Edits to a minibinder against an Idiomarina calcium-binding protein

The target, a calcium-binding protein from Idiomarina, or possibly one domain of it: MRHFLALLLCVPLMVFAETKENPLSDIAPYFEQGRINTLLDYVSNPQNEAQIYTMLGRSDKVYEFLTKYTEYSYCKLDSSAKKVPATPLVKKHIADHQVVMVNENHFNVASRALVAKWLPWFKEQGFTHVGFEAFGPGEKAAREFYFQESMMSNLIQKAEALGFKVFGYEAEKSTPDDMDFAEGFAFRDKQQAENIIEQITQADDNARFLIFAGWAHIAEAPLKYPGGKYRTMSDFLKNDHGINPLTIDTTACPYSGDENNPLASYAYKQDGDIINVGSVQNVDIQIRVPKAPPTNIGYFRKALGDAYIPNEADWPESKPVILQAYNTETGYVADRVMSDAGEQLPLYLPSGNYRVTLHSLNGDLIWDDRVELD

The starting binder, 73 residues long: MLEEFEKESKKAIDNVIAELKKKGKSEKTEEVKELVMKYIMTMSQYAVDILVDLGLGPQVSKESDKVFKKFYM

Here is the predicted structure of the unmutated complex.
Amino acid sequence: MRHFLALLLCVPLMVFAETKENPLSDIAPYFEQGRINTLLDYVSNPQNEAQIYTMLGRSDKVYEFLTKYTEYSYCKLDSSAKKVPATPLVKKHIADHQVVMVNENHFNVASRALVAKWLPWFKEQGFTHVGFEAFGPGEKAAREFYFQESMMSNLIQKAEALGFKVFGYEAEKSTPDDMDFAEGFAFRDKQQAENIIEQITQADDNARFLIFAGWAHIAEAPLKYPGGKYRTMSDFLKNDHGINPLTIDTTACPYSGDENNPLASYAYKQDGDIINVGSVQNVDIQIRVPKAPPTNIGYFRKALGDAYIPNEADWPESKPVILQAYNTETGYVADRVMSDAGEQLPLYLPSGNYRVTLHSLNGDLIWDDRVELD
Amino acid sequence: MLEEFEKESKKAIDNVIAELKKKGKSEKTEEVKELVMKYIMTMSQYAVDILVDLGLGPQVSKESDKVFKKFYM
């Protein structure tokens, strides 16, 4: 369906028409308008609830969810296992690969922050492209679901600022309803691999690719599920198209962050081999990334820039609010944070020109101004 | 809308537990409830290995597909 022009014939009974509204299919306007309670009312699964809180700058509120669903008995390793810093290990391994893939646990924004920190070094090593699962070919990333979150938005903006060619590779065609799990996963992930191959085919022979994906997509061979096995994007890329990526899993066993080194990350070795555990197998390197401590609101976002708070705004004492800044030229969110009643939490912003807004969570505009930060 | 997810997930878990009990392994009820939910939330390979070793692969696949199609697809 290419385009539909809808004539607005709505009447004041729009309260019941809200049940036909699907905020999750076009989430950006709800953040722009401060209609956060509408988003939260529409959420139908716990994972999307957790996503909304990460987009609200409140990874502290996701800490228990993340802990419950990513920590397992296998995270406690034998005392003979050796902890090694992840960044030097990764630097050593990427030298010989045209394609490097890094995944994330979508509920932990640490991986986004870590990859953003690595971008200048990837550029220096001759990487030319950064690809995102989070949007499709020809789509505008700034409005897409995952880019409403500050660390993901910073990652793509930093890639653009450093001169990478940035692209989306998500499947263009929706999975047919009559496919089983393995068929549907393959239908989507085959398209992702083909979209990456198209970028490689169109690029100069010396182009090198950094690919950012969620969870299982980076596995280089089929993964198990209760009904059998399913093929992944990286399996298609490697085994159907002959491109052997370096794959880096960051989803397993996050640890409570160290404020002295907020993005410290590490791998574990035993008998010379990197230990790979957890939800995603068939990868080359597994590293453990931090999770934001629940006592440190803004743990990852503090790296975005200096604290900014509009003291001149008329902050309500007794109700929650959303503070957000948008880059005026690109439309990307620069940072966003929800304050509970009685809180007055800052954004973290680099130098630049922003539109900064403060709303109630029902969309009532409290403050709106253009801000230039030196 | 989270209420509906909780209701359908509980139904999926109850059906898996019925199969577990049919296999004479009812002492693992609480462990299996946890593993099915962890699989639904993260598609954990660890959960898959244990559930398959218990003979629950087909039943978990059937029940999780219903949840996935309704709430994630």

The site spanned several patches of the target. The binder's two ends met the stretch from target Tyr42 to Gln47, while its middle lay against an aromatic group comprising target Phe65, Tyr69, Tyr72 and Tyr74. Its second, third and fourth helices gathered around the target loop carrying Lys224, Tyr225 and Pro226, with target Phe181 nearby. All structures here were computed, and every binding outcome is a prediction from a modelled interface, not a measurement.

1. The first trial put arginine in place of binder Tyr39 and tyrosine in place of binder Phe68. The original rings rested on target Pro226 and Phe181, respectively. Bearing these substitutions, the binder was predicted to bind far less strongly than the starting design. It could not be placed reliably on the target. Added polarity at two hydrophobic contacts may have been responsible, but the edits were not tested separately.

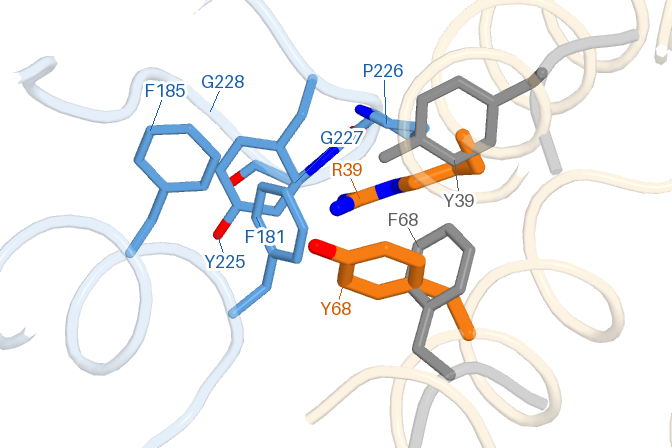
Arginine in place of Tyr39 and tyrosine in place of Phe68, overlaid on the earlier pose, with old side chains gray, new ones orange and target residues, including Phe181 and Pro226, blue. Only one of the repeated predictions is pictured each time, with dashes for its possible hydrogen bonds; the text goes by what most predictions agree on, which may be fewer bonds.

2. Alanine went in place of binder Phe5, whose ring reached from the first helix to target Asn45 and Pro46. Think of this edit as a large downgrade to predicted binding. Ala5 only grazed target Ser44 and Asn45, and binder Met1 lost contact with target Tyr42. A methyl group was probably too small to cover the surface the ring had occupied.

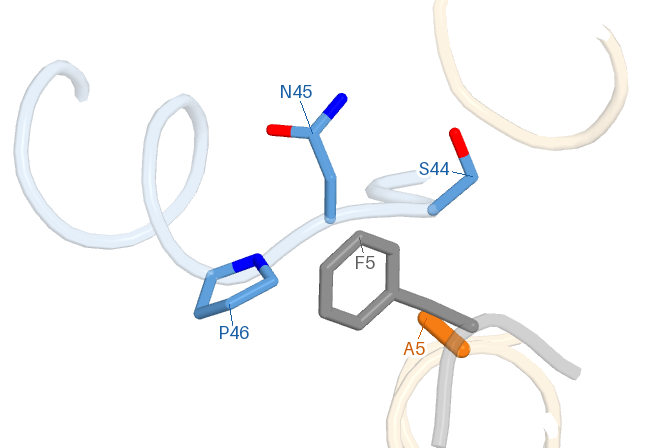
Alanine in place of Phe5, beside target Ser44, Asn45 and Pro46.

3. This trial put leucine in place of binder Tyr39, on target Pro226, and glutamate in place of binder Gln45. That third-helix glutamine touched target Leu223, Lys224, Ser279 and Gln281, and hydrogen-bonded to the Lys224 backbone. The variant was predicted to associate far less readily than the best design so far. Leu39 still met Pro226 and Glu45 kept a hydrogen bond, but Glu45 lost Leu223 and Ser279, the binder shifted, and its Met43 left target Phe181. The reduced packing may explain the result, and either edit could have caused it.

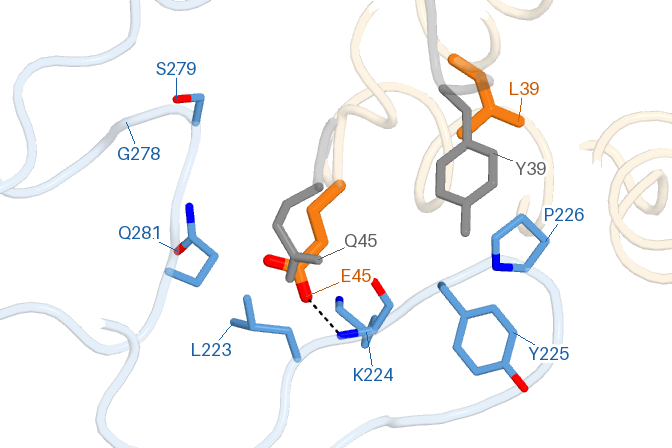
Leucine in place of Tyr39 and glutamate in place of Gln45, with target Leu223 to Pro226, Ser279 and Gln281.

4. Histidine went in place of binder Ser61, a fourth-helix residue touching target Pro226. With this edit, the best design so far was roughly matched in predicted binding, and the serine stayed. His61 also reached target Tyr225 and Gly227, and hydrogen bonds appeared elsewhere, but binder Val48 came off Pro226. The gains and the loss may have cancelled.

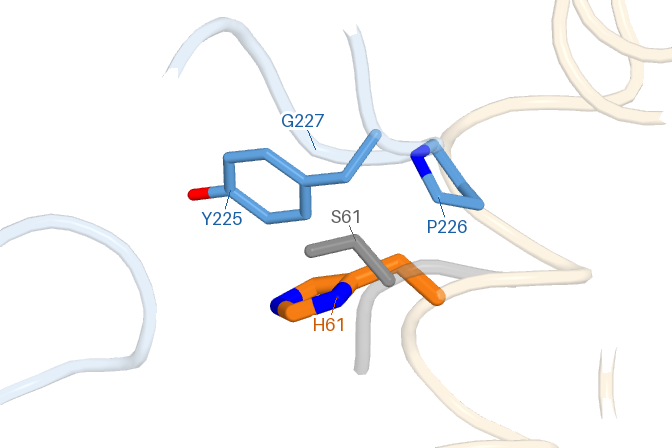
Histidine in place of Ser61, beside target Tyr225, Pro226 and Gly227.

5. Next came serine in place of binder Phe5, the ring on target Asn45 and Pro46. Introducing it sharply decreased the predicted affinity. No dependable binding arrangement emerged. As with alanine, a small side chain probably could not replace the ring's broad contact.

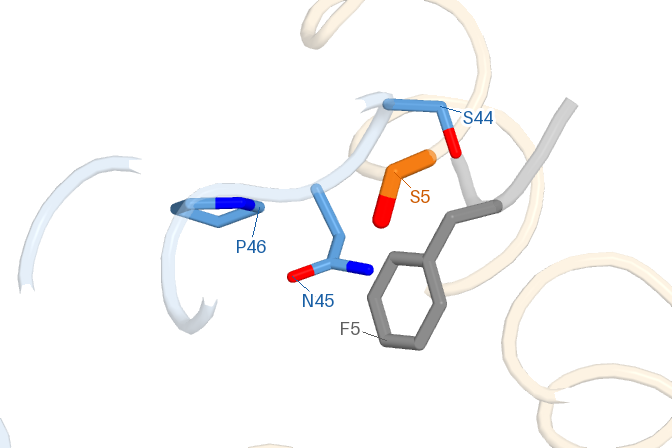
Serine in place of Phe5, with target Ser44, Asn45 and Pro46.

6. Tyrosine went in place of binder Phe71, which sat near the end of the fourth helix, touching target Ser44 and hydrogen-bonding through its backbone to target Asn45. With this substitution, the binder was expected to hold the target far less strongly. Its position on the target was uncertain, so the contacts offered no explanation. The added hydroxyl may have lacked room or a partner.

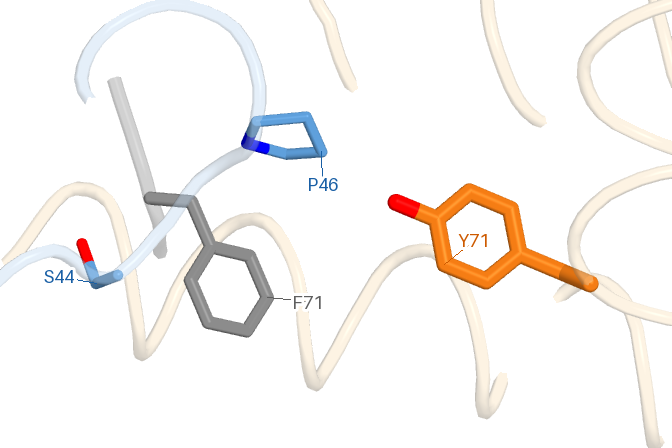
Tyrosine in place of Phe71, overlaid on the earlier pose near target Ser44 and Pro46.

7. The binder received phenylalanine in place of Tyr39, on target Pro226, and leucine in place of Tyr46, which lay against target Tyr72 and Tyr74 from the third helix. The pair amounted to a large downgrade in computed binding. The binder shifted, with Phe39 still on Pro226 and Leu46 reaching only Tyr74. Lost aromatic packing at position 46 was a plausible cause, although the missing hydroxyl at position 39 could also have mattered.

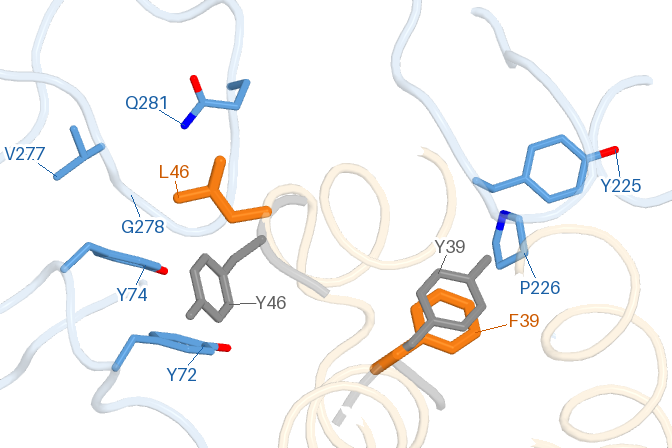
Phenylalanine in place of Tyr39 and leucine in place of Tyr46, with target Tyr72, Tyr74, Tyr225 and Pro226.

8. Arginine went in place of both binder Met1, which lay along target Tyr42, Val43 and Ser44, and binder Tyr46, on target Tyr72 and Tyr74. The variant was predicted to associate less readily than the best design so far. Arg1 hydrogen-bonded to the backbone of target Asp41 but lost Val43, while Arg46 retained only Tyr74. The new bond apparently did not repay the lost packing, though neither edit could be blamed alone.

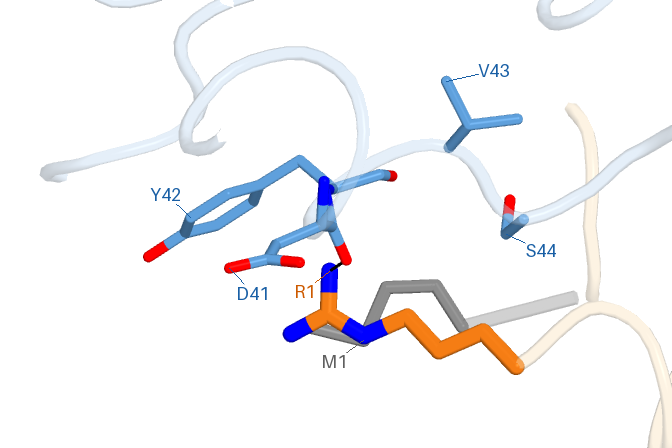
Arginine in place of Met1, beside target Asp41 to Ser44.

9. Lysine went in place of binder Phe5, over target Asn45 and Pro46. Against this variant, the best design so far remained much the better predicted binder. The model gave no trustworthy placement. Lysine is long, so the result suggested that a flexible, charged chain could not do the work of a flat ring.

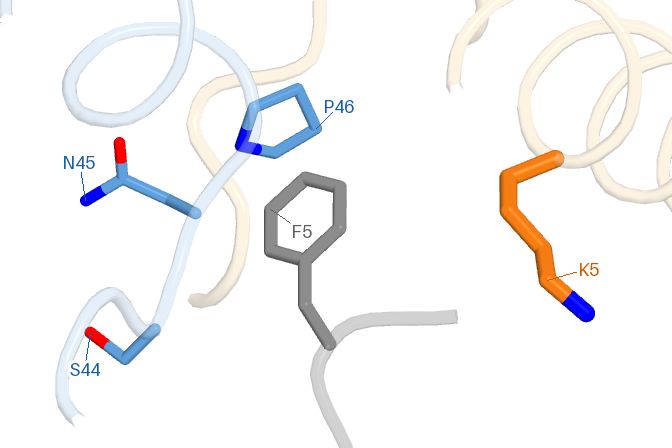
Lysine in place of Phe5, overlaid on the earlier pose near target Ser44, Asn45 and Pro46.

10. This trial put glutamine in place of binder Tyr39, the second-helix ring on target Pro226. Introducing it greatly decreased the computed affinity. Gln39 still touched Pro226, so the contacts alone did not explain the drop. Proline packs well against aromatic faces, and a flexible amide probably made a poorer partner.

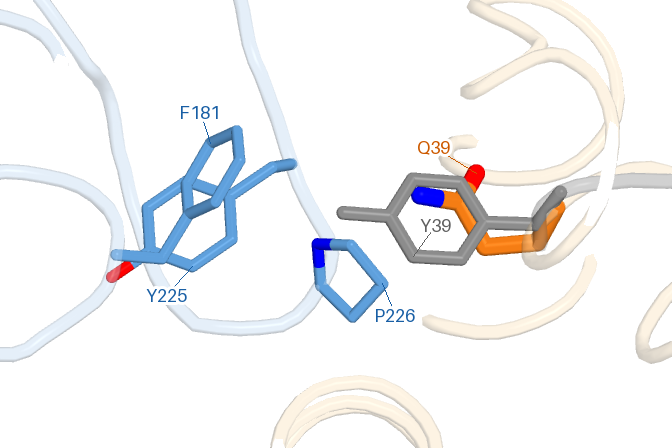
Glutamine in place of Tyr39, with target Phe181, Tyr225 and Pro226.

11. Tryptophan went in place of binder Val60, which met target Pro226 from the fourth helix. Bearing this substitution, the binder was predicted to bind far less strongly. The complex was too uncertain to read contacts from. The indole may simply have been too large for a space that suited valine.

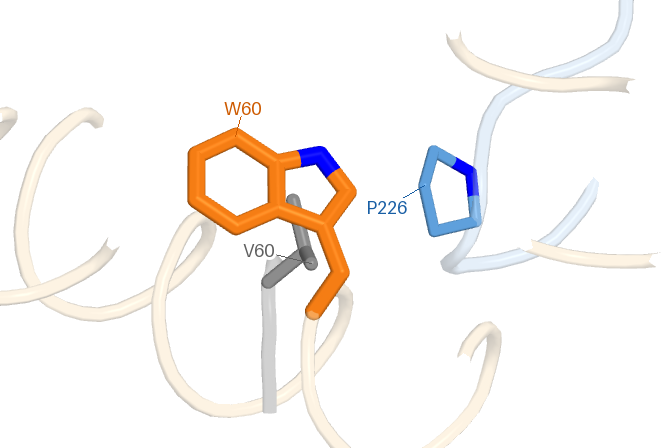
Tryptophan in place of Val60, with target Pro226.

12. The binder's first helix took phenylalanine in place of Leu2 and methionine in place of Phe5. Both original residues rested on target Asn45 and Pro46. Think of the pair as a large downgrade to modelled binding. Both new residues kept those contacts, and Phe2 added target Val43, Ser44 and Glu49. However, binder Met1 lost target Tyr42, and binder Met41 lost target Gln47 and Phe65. Removing the ring at position 5 was a likely cause, given the earlier trials, though Phe2 may have contributed.

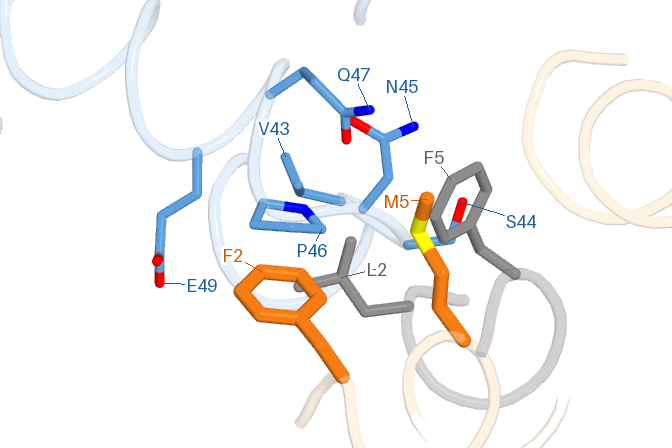
Phenylalanine in place of Leu2 and methionine in place of Phe5, with target Val43 to Gln47 and Glu49.

13. Tryptophan went in place of binder Phe5, on target Asn45 and Pro46. With this edit, the best design so far was outperformed in predicted binding, and Trp5 was carried forward. It touched the same target residues. Elsewhere, binder Ser44 gained a hydrogen bond to target Tyr72, and binder Phe71 traded its packing on target Ser44 for a backbone hydrogen bond. The broader ring probably covered the patch more fully and may have helped the rest of the interface settle.

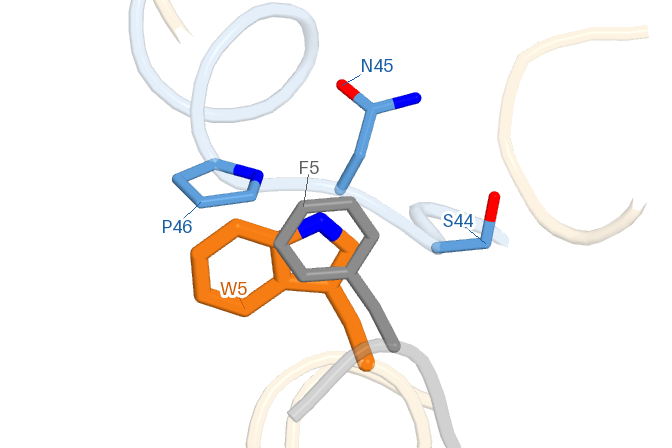
Tryptophan in place of Phe5, beside target Ser44, Asn45 and Pro46.

14. The Trp5 binder received tryptophan in place of Tyr39, on target Pro226, and isoleucine in place of Met41. That second-helix methionine touched target Pro46, Gln47, Phe65 and Tyr69, with a backbone hydrogen bond to Gln47. Introducing the pair increased the predicted affinity over the best design so far, and both edits were kept. Trp39 spanned target Phe181, Tyr225 and Pro226, while Ile41 preserved all the methionine's contacts except Pro46. Binder Lys38, Met43 and Phe68 also picked up packing on target Tyr69, Phe185 and Phe181, respectively. The wider aromatic contact was a plausible reason, but neither edit was tested alone.

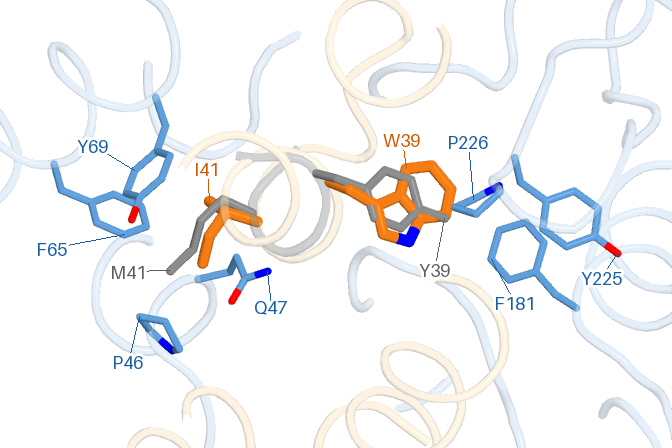
Tryptophan in place of Tyr39 and isoleucine in place of Met41, with target Gln47, Phe65, Tyr69, Phe181, Tyr225 and Pro226.

The best design overall carried Trp5, Trp39 and Ile41, had a confidently modelled interface and was predicted to bind better than the start: MLEEWEKESKKAIDNVIAELKKKGKSEKTEEVKELVMKWIITMSQYAVDILVDLGLGPQVSKESDKVFKKFYM

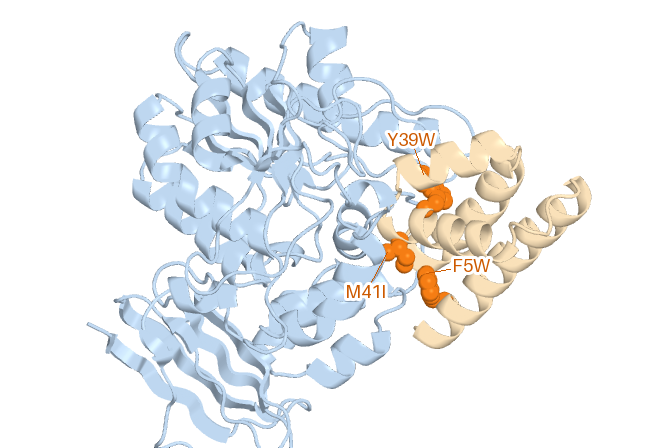
The final complex, with the target pale blue, the binder pale orange and the changed side chains, Trp5, Trp39 and Ile41, as orange spheres.

For this target, the predictions favored broad aromatic side chains against its prolines. Binder position 5, over target Asn45 and Pro46, did best with tryptophan and poorly with small or charged residues. Position 39, on target Pro226, did best with tryptophan, accompanied by isoleucine at position 41 against target Phe65 and Tyr69. Glutamine at 39 fared badly, as did paired edits placing arginine, leucine or even phenylalanine there.

The predictions also favored keeping compact Val60 and nonpolar Phe71 in the binder, avoiding tryptophan at the former and tyrosine at the latter, whereas position 61 tolerated histidine. Paired edits gave more tentative support for retaining binder Gln45 at the target's Lys224 loop and binder Tyr46 against target Tyr72 and Tyr74. The salt bridge from binder Asp49 to target Lys224 persisted but was never tested, and every variant that added a charged residue was predicted to bind less well.